# Minibinder variants against a Paracoccaceae DUF3108 domain-containing protein

Target: MRLATILAALSLAALPLAPPAPAFAQEQRQDARFALEIRGVTVGELLFAGLETPASYAVSGTVRTTGLAGMLRKMQYDAKVQGFRTPPRFAPMRYEQSGGIGSRYTEEVVVWSGGLPRIERQDPPRPARDRDADPAQQRGTVDTLTALYATLRDVVPGEECQANLALYDGRYRMQLRMSAPQRNGNATACTGDYIRVAGFTAEEMAERTHFPFTVHYAAQPDGQMRVVRVTMDSLYGSARLVRR

Starting binder: DISEIILSAFDVLAILLPPSVMSEWMNIDDPNDPVLDLMSAEQLEALRKRFGSPVLRRRAERK

A model of the two together, with the target as the first chain:
Amino acid sequence: MRLATILAALSLAALPLAPPAPAFAQEQRQDARFALEIRGVTVGELLFAGLETPASYAVSGTVRTTGLAGMLRKMQYDAKVQGFRTPPRFAPMRYEQSGGIGSRYTEEVVVWSGGLPRIERQDPPRPARDRDADPAQQRGTVDTLTALYATLRDVVPGEECQANLALYDGRYRMQLRMSAPQRNGNATACTGDYIRVAGFTAEEMAERTHFPFTVHYAAQPDGQMRVVRVTMDSLYGSARLVRR
Amino acid sequence: DISEIILSAFDVLAILLPPSVMSEWMNIDDPNDPVLDLMSAEQLEALRKRFGSPVLRRRAERK
Repeated sequence: MRLATILAALSLAALPLAPPAPAFAQEQRQDARFALEIRGVTVGELLFAGLETPASYAVSGTVRTTGLAGMLRKMQYDAKVQGFRTPPRFAPMRYEQSGGIGSRYTEEVVVWSGGLPRIERQDPPRPARDRDADPAQQRGTVDTLTALYATLRDVVPGEECQANLALYDGRYRMQLRMSAPQRNGNATACTGDYIRVAGFTAEEMAERTHFPFTVHYAAQPDGQMRVVRVTMDSLYGSARLVRR
Repeated sequence: DISEIILSAFDVLAILLPPSVMSEWMNIDDPNDPVLDLMSAEQLEALRKRFGSPVLRRRAERK
């Protein structure tokens, strides 16, 4: 029986333990404010703050009425979500929302385990309805705040218009799709569609199933592409999100 | 027209917010909620079509 002893010579070369990461491969923070305009009138705002690494993300966001609409009927939605990144995918782990209209206040927490969502908390509790999207069929979905962030975040050139997401909010299923980008000089635009899938009444589906929109990017001095405007038609006229 | 601005704001906010949130906030379980008295039958019908609320359906039918 032979014992072969192999001693590898240790090289004392000074290798860097890690190369410098690109700016986008490290922690990336994004803050945004959009005015919601209907027929040229500001009626609300969307704010979000996001933090990304190559493996994870966290977002907090607020949608509220402002201006004249806010004086007549105050509404505010607050949410936060955190989860995993496997670019281009977002995989939420925990989504929390709260807010209200007038004196009404609601809260909800949704958690994903193995990609399958479950309502962890809902206050006040809501009875299940026969038309609700089947919770067992919602694997691989994202929450609404993740979908907003994925659509509206700054991106590296070439990553525009990549949102293609199945949404679940604890009761309804939707789909969000975006078309290939159309470039014109330093501007890029793409069309998207927000689609009602499950949980909606027959009347809601007959009224409208598809909600098309257009996302407009502008190149930034730091080399990123930024969403500066989203345009969409509503049942009551044109609407847009305008970055401030 | 203030009513059109309110309906437009709710319609567009329903795209930005989870449909379940908008349904809960516009699906008023109190048939005596004073906001419902401020709306015409046409406005209640538009909200009913949007959110499918049994309370909104009953209020629209009474107008």

All structures and outcomes here are computed predictions, with no binding measurements behind them.

## Pro18→Tyr + Glu24→Asp + Arg48→Asn

Binder Pro18, in a loop, rests on target Tyr77, Thr144 and Asp169, Glu24's backbone hydrogen-bonds to target Arg104, and Arg48 has no steady partner. What happens when all three change?

Result: The variant is predicted to be strongly deleterious, with no reliable bound pose. Tyrosine may not fit the loop. The starting binder remains the working design.

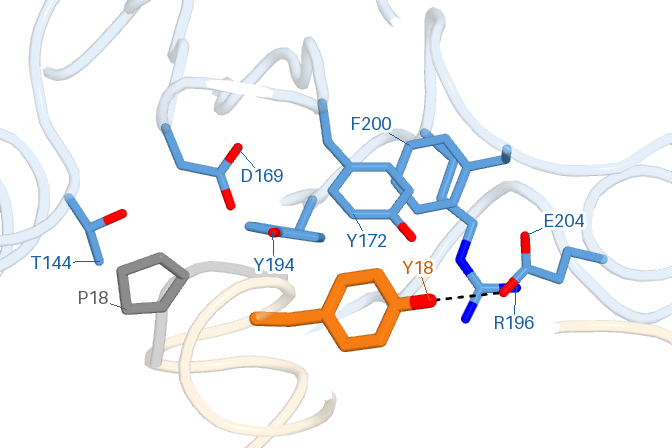
Pro18→Tyr, with the old side chain gray, the new one orange, and target residues including Thr144 and Asp169 blue. Only one of the repeated predictions is pictured each time, with dashes for its possible hydrogen bonds; only those that persist from model to model count as bonds in the text.

## Leu16→Phe + Glu24→Tyr

Leu16, in the binder's first helix, touches target Leu241, while Glu24 bonds through its backbone. Do aromatic rings suit these sites?

Result: The pair is predicted to be neutral and is not kept. Phe16 adds target Leu148 and Met232, and Tyr24 reaches target Pro124 and Arg126, without evident benefit.

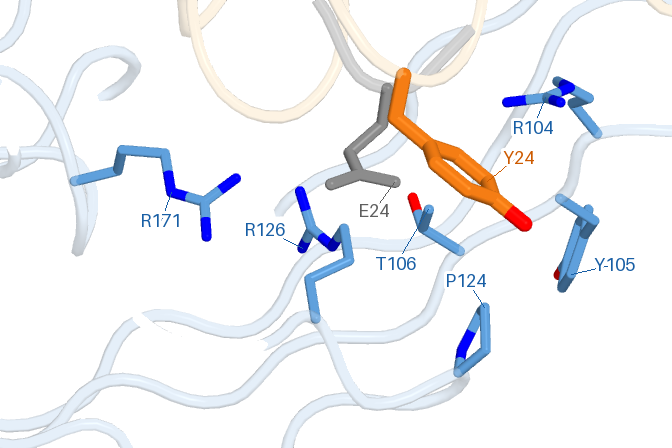
Glu24→Tyr near target Arg104, Pro124 and Arg126.

## Met22→Phe + Arg50→Glu

Binder Met22 makes no lasting contact, and Arg50, in the fourth helix, lies near target Arg196, another positive charge. What does charge reversal bring?

Result: The effect is predicted to be neutral, so the working design stands. Glu50 forms a salt bridge with target Arg208, and Phe22 stays unengaged.

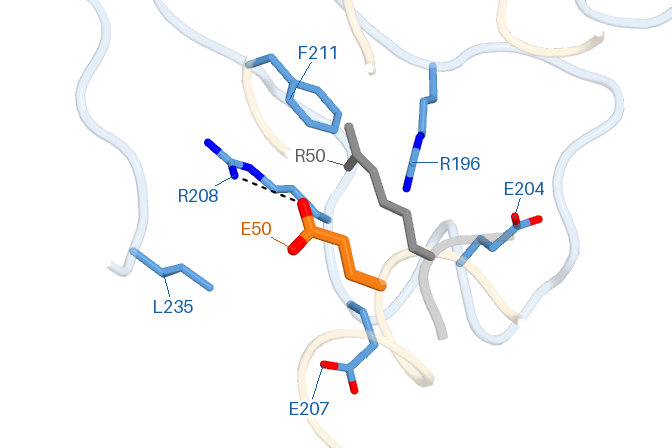
Arg50→Glu near target Arg196 and Arg208.

## Ile2→Val + Leu16→Lys

Binder Ile2 and Leu16 meet target Leu72 and Leu241, respectively. How do a shorter side chain and a charged one fare?

Result: Together they are predicted to be strongly deleterious, and the binder cannot be placed confidently. Burying lysine among nonpolar residues is the likely cost.

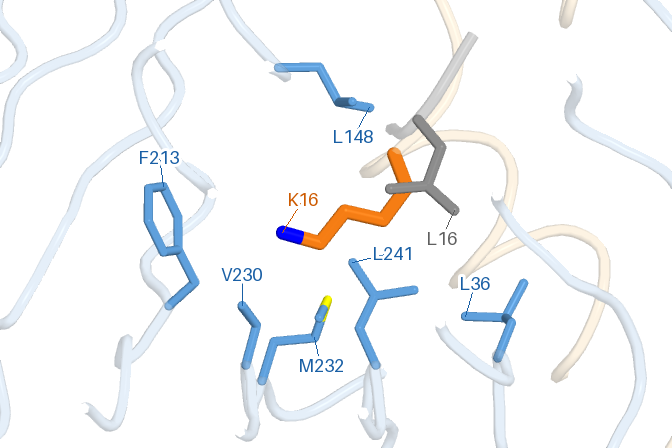
Leu16→Lys near target Leu36, Met232 and Leu241.

## Ser8→Lys + Ser20→His + Val21→Met

Binder Ser8 touches target Ile38 and Tyr236, Ser20 hydrogen-bonds to target Asp169, and Val21 meets target Tyr77. What if all three grow?

Result: This set is predicted to be neutral and is dropped. His20 hydrogen-bonds to target Gln97 and Arg126, but binder Trp25 loses some packing, perhaps offsetting the gain.

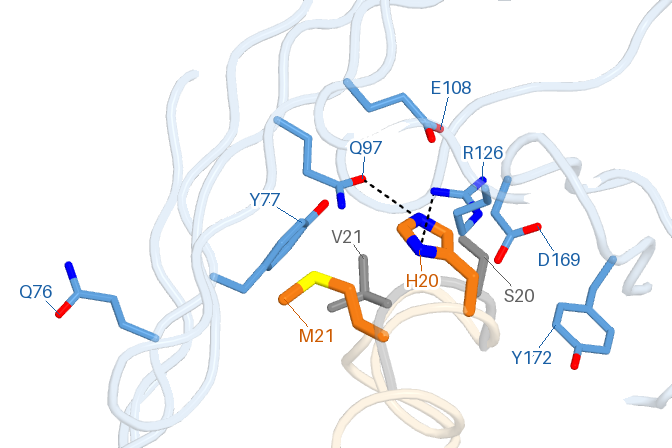
Ser20→His + Val21→Met near target Tyr77, Gln97 and Asp169.

## Ala9→Phe + Met22→Arg + Glu24→Met

Binder Ala9 sits against target Val43; in the second helix, Met22 is unengaged and Glu24 bonds to target Arg104. What follows from replacing them?

Result: The edits are predicted to be strongly deleterious. No trustworthy pose emerges, so contacts cannot explain why.

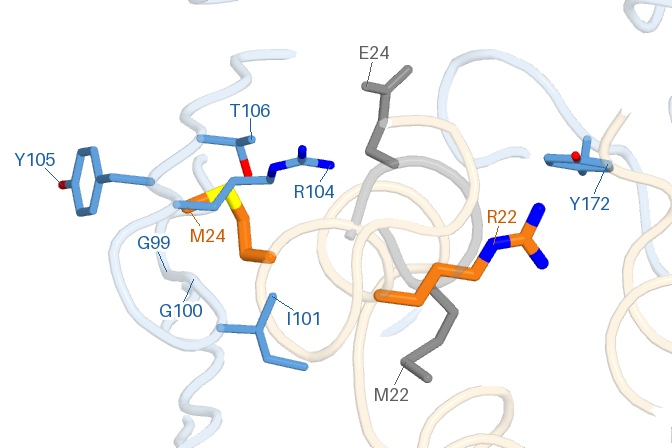
Glu24→Met + Met22→Arg, laid onto the earlier design's pose, near target Ile101 and Arg104.

## Leu16→Phe + Glu24→Asp

Binder Leu16 and Glu24 contact target Leu241 and Arg104, respectively. How does phenylalanine fare when paired with aspartate?

Result: The combination is predicted to be neutral and is set aside. Phe16 adds target Leu36, Leu46 and Met232, and Asp24 pairs with target Arg126. The pocket around position 16 apparently tolerates a larger nonpolar group.

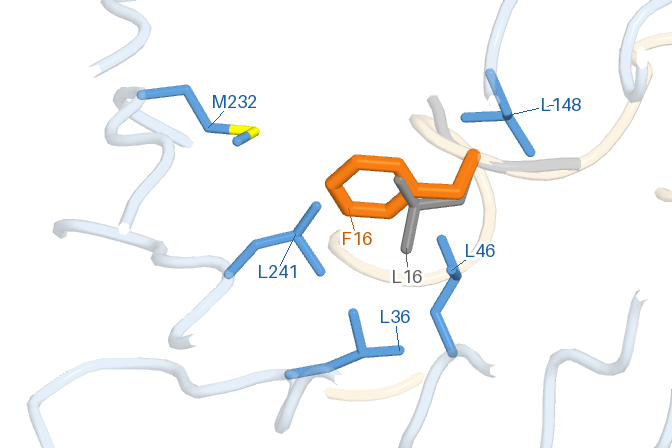
Leu16→Phe near target Leu36, Leu46 and Leu241.

## Leu17→Val + Trp25→Lys

Binder Leu17 touches target Val63, Met75 and Tyr77, while Trp25 spans target Met75 to Tyr77 and Gly99 to Ile101. What do valine and lysine do here?

Result: They are predicted to be deleterious, leaving the pose uncertain. Lost nonpolar coverage is a plausible cause.

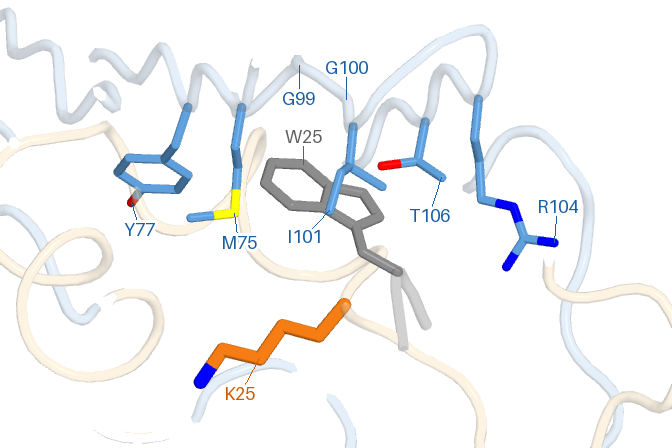
Trp25→Lys, laid onto the earlier design's pose, near target Met75, Tyr77 and Ile101.

## Leu13→Val + Ser20→Lys

Binder Leu13 leans on target Met75, and Ser20 engages target Asp169 and Tyr172. What comes of shortening one and lengthening the other?

Result: The exchange is predicted to be neutral and is not adopted. Val13 still reaches Met75. Lys20 gains a salt bridge with target Glu108, possibly offset by repulsion from target Arg126.

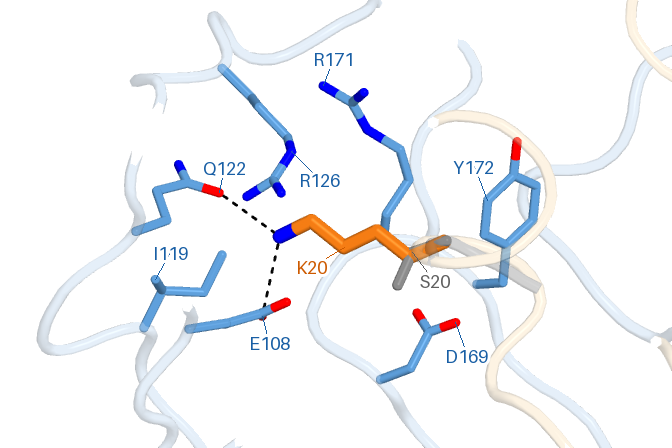
Ser20→Lys near target Glu108, Arg126 and Asp169.

## Ile6→Met + Leu7→Val

In the binder's first helix, Ile6 touches target Leu72 and Leu7 touches target Tyr236. Does reshaping these nonpolar side chains matter?

Result: This variant is predicted to be strongly beneficial and becomes the working design. Met6 adds target Ala69, Val7 adds target Leu235, and binder Ser8 hydrogen-bonds to the backbone of Tyr236. The helix may seat more closely, though neither edit can be credited alone.

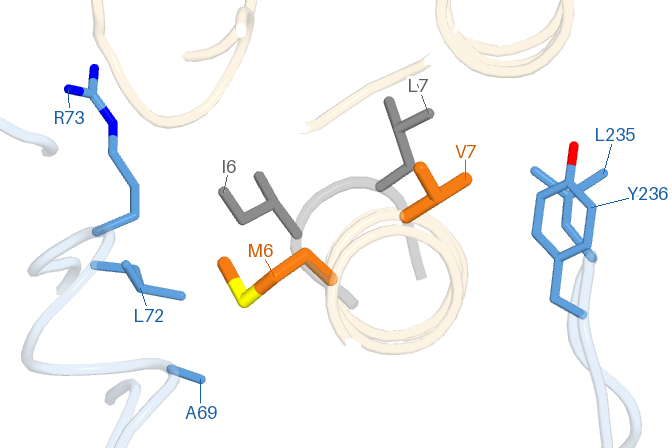
Ile6→Met + Leu7→Val near target Ala69, Leu72, Leu235 and Tyr236.

## Glu4→Phe + Met22→Trp + Phe51→Lys

Binder Glu4 forms a salt bridge with target Arg39, while Met22 and Phe51 only graze target Met75 and Glu204, respectively. How does the interface respond?

Result: The change is predicted to be strongly deleterious. Phe4 touches Arg39 but cannot pair with its charge, and binder Ser8 loses a hydrogen bond to target Ser234. Both losses may contribute.

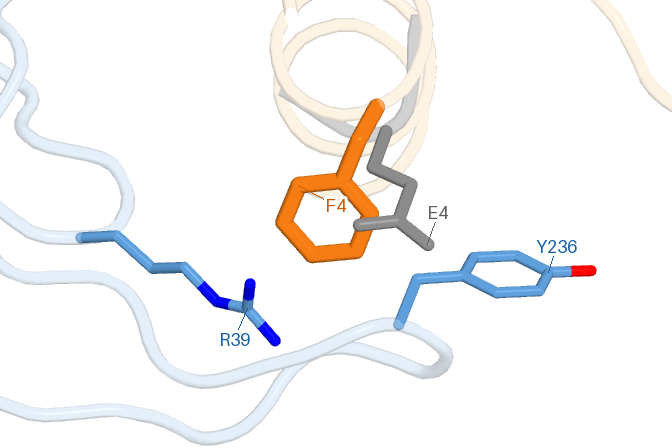
Glu4→Phe near target Arg39 and Tyr236.

## Pro19→Tyr + Arg50→Phe

Binder Pro19 nestles against target Tyr172, Met174 and Phe200, and Arg50 now pairs with target Glu207. Are aromatics a match?

Result: These edits are predicted to be deleterious. Tyr19 hydrogen-bonds to target Glu204 but leaves Met174, and Phe50 gives up the salt bridge. The losses probably outweigh the new bond.

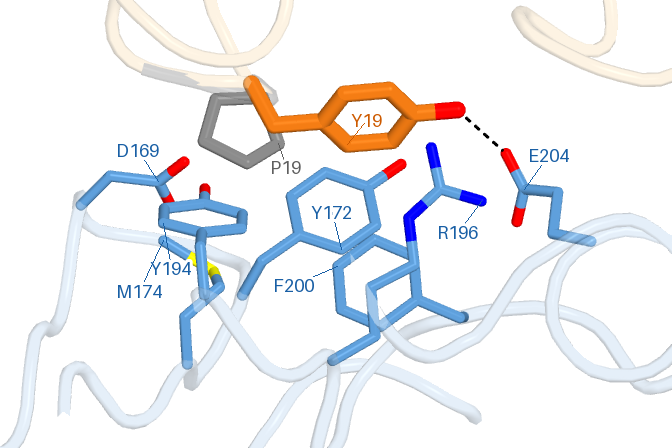
Pro19→Tyr near target Tyr172, Phe200 and Glu204.

## Ala9→Leu + Phe10→Tyr + Leu17→Met

Binder Ala9 meets target Val43, Phe10 meets target Arg73, and Leu17 lies on target Val63, Met75 and Tyr77. What is the joint effect?

Result: The trio is predicted to be beneficial and enters the working design. Tyr10 shifts to target Ile101, while Leu9 and Met17 keep the same partners. Leucine may fill the space beside Val43 better, but its share is not isolated.

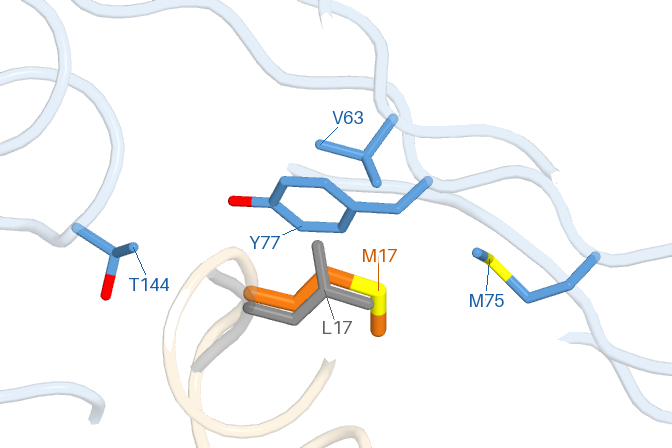
Leu17→Met near target Val63, Met75 and Tyr77.

## Leu9→Trp + Asp33→Gln

Binder Leu9 touches target Val43, and loop residue Asp33 forms salt bridges with target Arg73 and Arg104. What do more bulk and less charge bring?

Result: On balance they are predicted to be neutral, and neither is kept. Trp9 extends to target Leu36, Thr65 and Met75, while Gln33 hydrogen-bonds to Arg73. Added packing may compensate for the lost salt bridges.

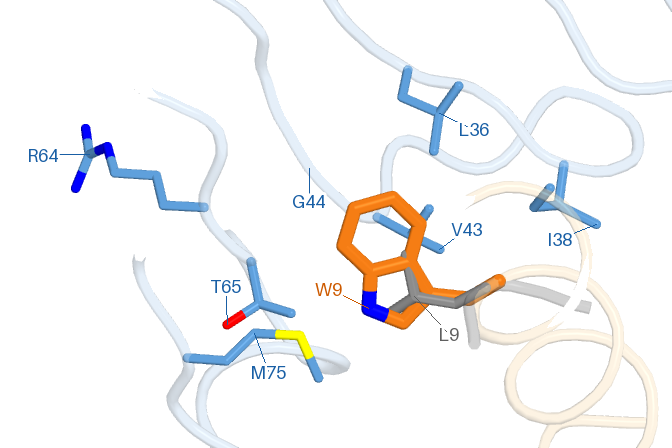
Leu9→Trp near target Leu36, Val43 and Met75.

## Ile28→Ser + Ala46→Lys

Binder Ile28, in a loop, contacts target Arg104, and Ala46, in the fourth helix, touches target Leu235. Do polar replacements make a difference?

Result: The working design stays, as the pair is predicted to be neutral. Lys46 gains a hydrogen bond to target Tyr236 while Ser28 loses the backbone bond to Arg104, perhaps an even trade.

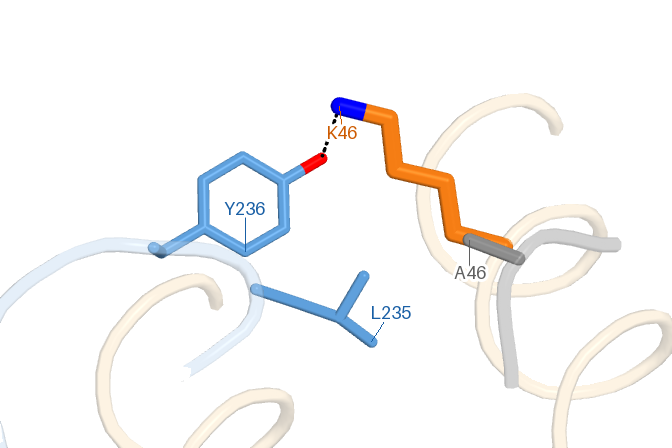
Ala46→Lys near target Leu235 and Tyr236.

## Leu16→Tyr + Ser20→Lys + Leu47→Glu

Binder Leu16 contacts target Leu36 and Leu241, Ser20 bonds to target Arg126 and Asp169, and Leu47 brushes target Leu235. How is added polarity received?

Result: It is predicted to be strongly deleterious. Tyr16 lies against target Met232 and Leu241, Lys20 pairs with target Glu108, and Glu47 finds no steady partner. Since Phe16 and Lys20 appear in neutral variants, suspicion falls on a buried tyrosine hydroxyl or on Glu47.

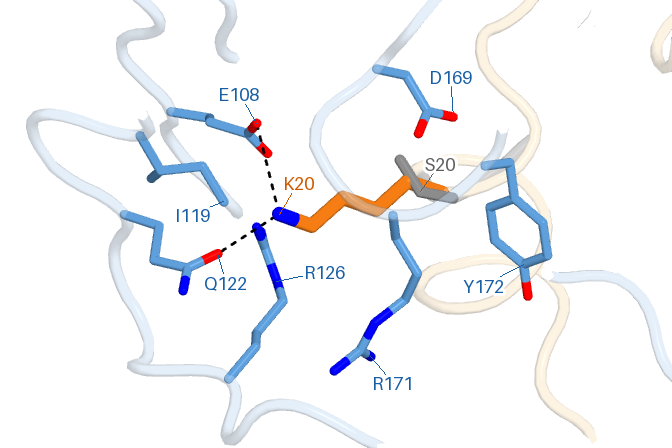
Ser20→Lys near target Glu108, Gln122 and Asp169.

## Ile5→Met + Asp33→Glu + Arg50→Asn

Binder Ile5 touches target Ile38 and Val41, Asp33 pairs with target Arg73 and Arg104, and Arg50 with target Glu207. What do these substitutions do?

Result: They are predicted to be deleterious. Met5 trades Ile38 for target Val43, Glu33 keeps only Arg73, and Asn50 bonds to target Arg196 but leaves Glu207. The lost salt bridges may matter.

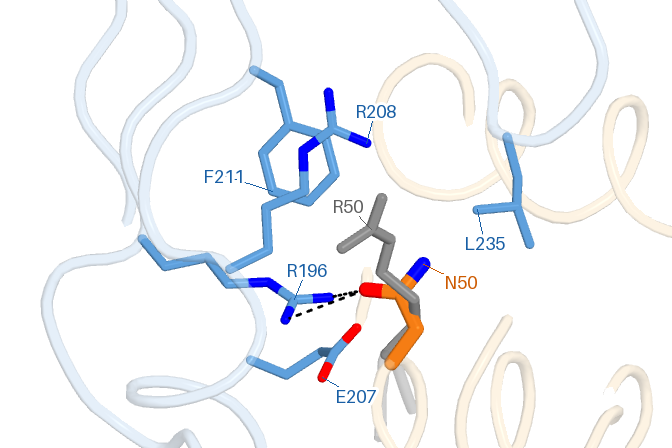
Arg50→Asn near target Arg196 and Glu207.

## Met17→Leu + Arg48→Ala

Binder Met17 covers target Val63, Met75 and Tyr77, and Arg48 now forms a salt bridge with target Glu203. What happens with leucine restored and arginine trimmed?

Result: The pair is predicted to be beneficial and is carried forward. Leu17 keeps Val63 and Tyr77, Ala48 has no steady contact, and binder Ser23 gains a hydrogen bond to target Tyr172. Other bonds disappear, so the contacts do not clearly explain the gain.

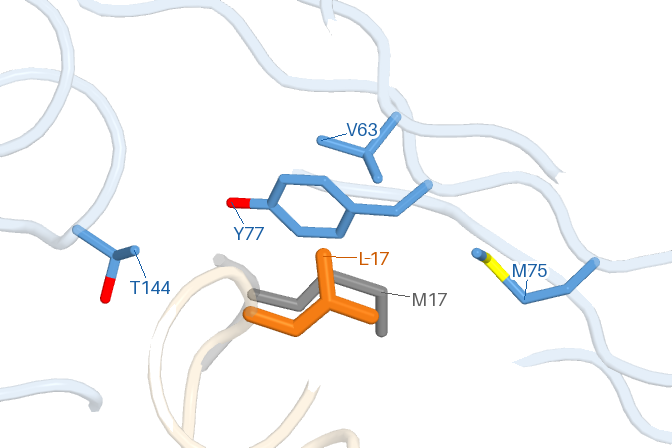
Met17→Leu near target Val63, Met75 and Tyr77.

## The resulting design

The best design overall carries Ile6→Met + Leu7→Val + Ala9→Leu + Phe10→Tyr + Arg48→Ala. Together these edits are predicted to be strongly beneficial relative to the start, and the interface is modelled with confidence.

Final binder: DISEIMVSLYDVLAILLPPSVMSEWMNIDDPNDPVLDLMSAEQLEALAKRFGSPVLRRRAERK

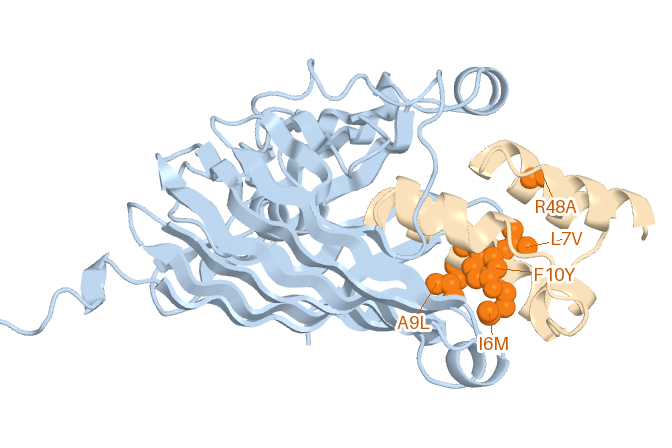
The final complex, with the target pale blue, the binder pale orange, and side chains that differ from the start as orange spheres.

## What this target wants

The predictions favor a first helix with a nonpolar face: binder Met6 against target Ala69, Val7 against target Leu235 and Tyr236, Leu9 against target Val43, and Tyr10 against target Ile101. Binder position 16 suits leucine or phenylalanine. Beyond it, Leu17, Pro18, Pro19 and Trp25 supply close packing, while position 20 accepts serine, histidine or lysine.

The favored design also pairs binder Glu4, Asp33 and Arg50 with target Arg39, Arg73 and Glu207, respectively, although neutral variants with Gln33 or Glu50 suggest some latitude.

The predictions argue against polar groups at binder position 16, tyrosine in place of Pro18 or Pro19, and giving up Glu4 or Trp25. Each caution is an inference from edits made in combination.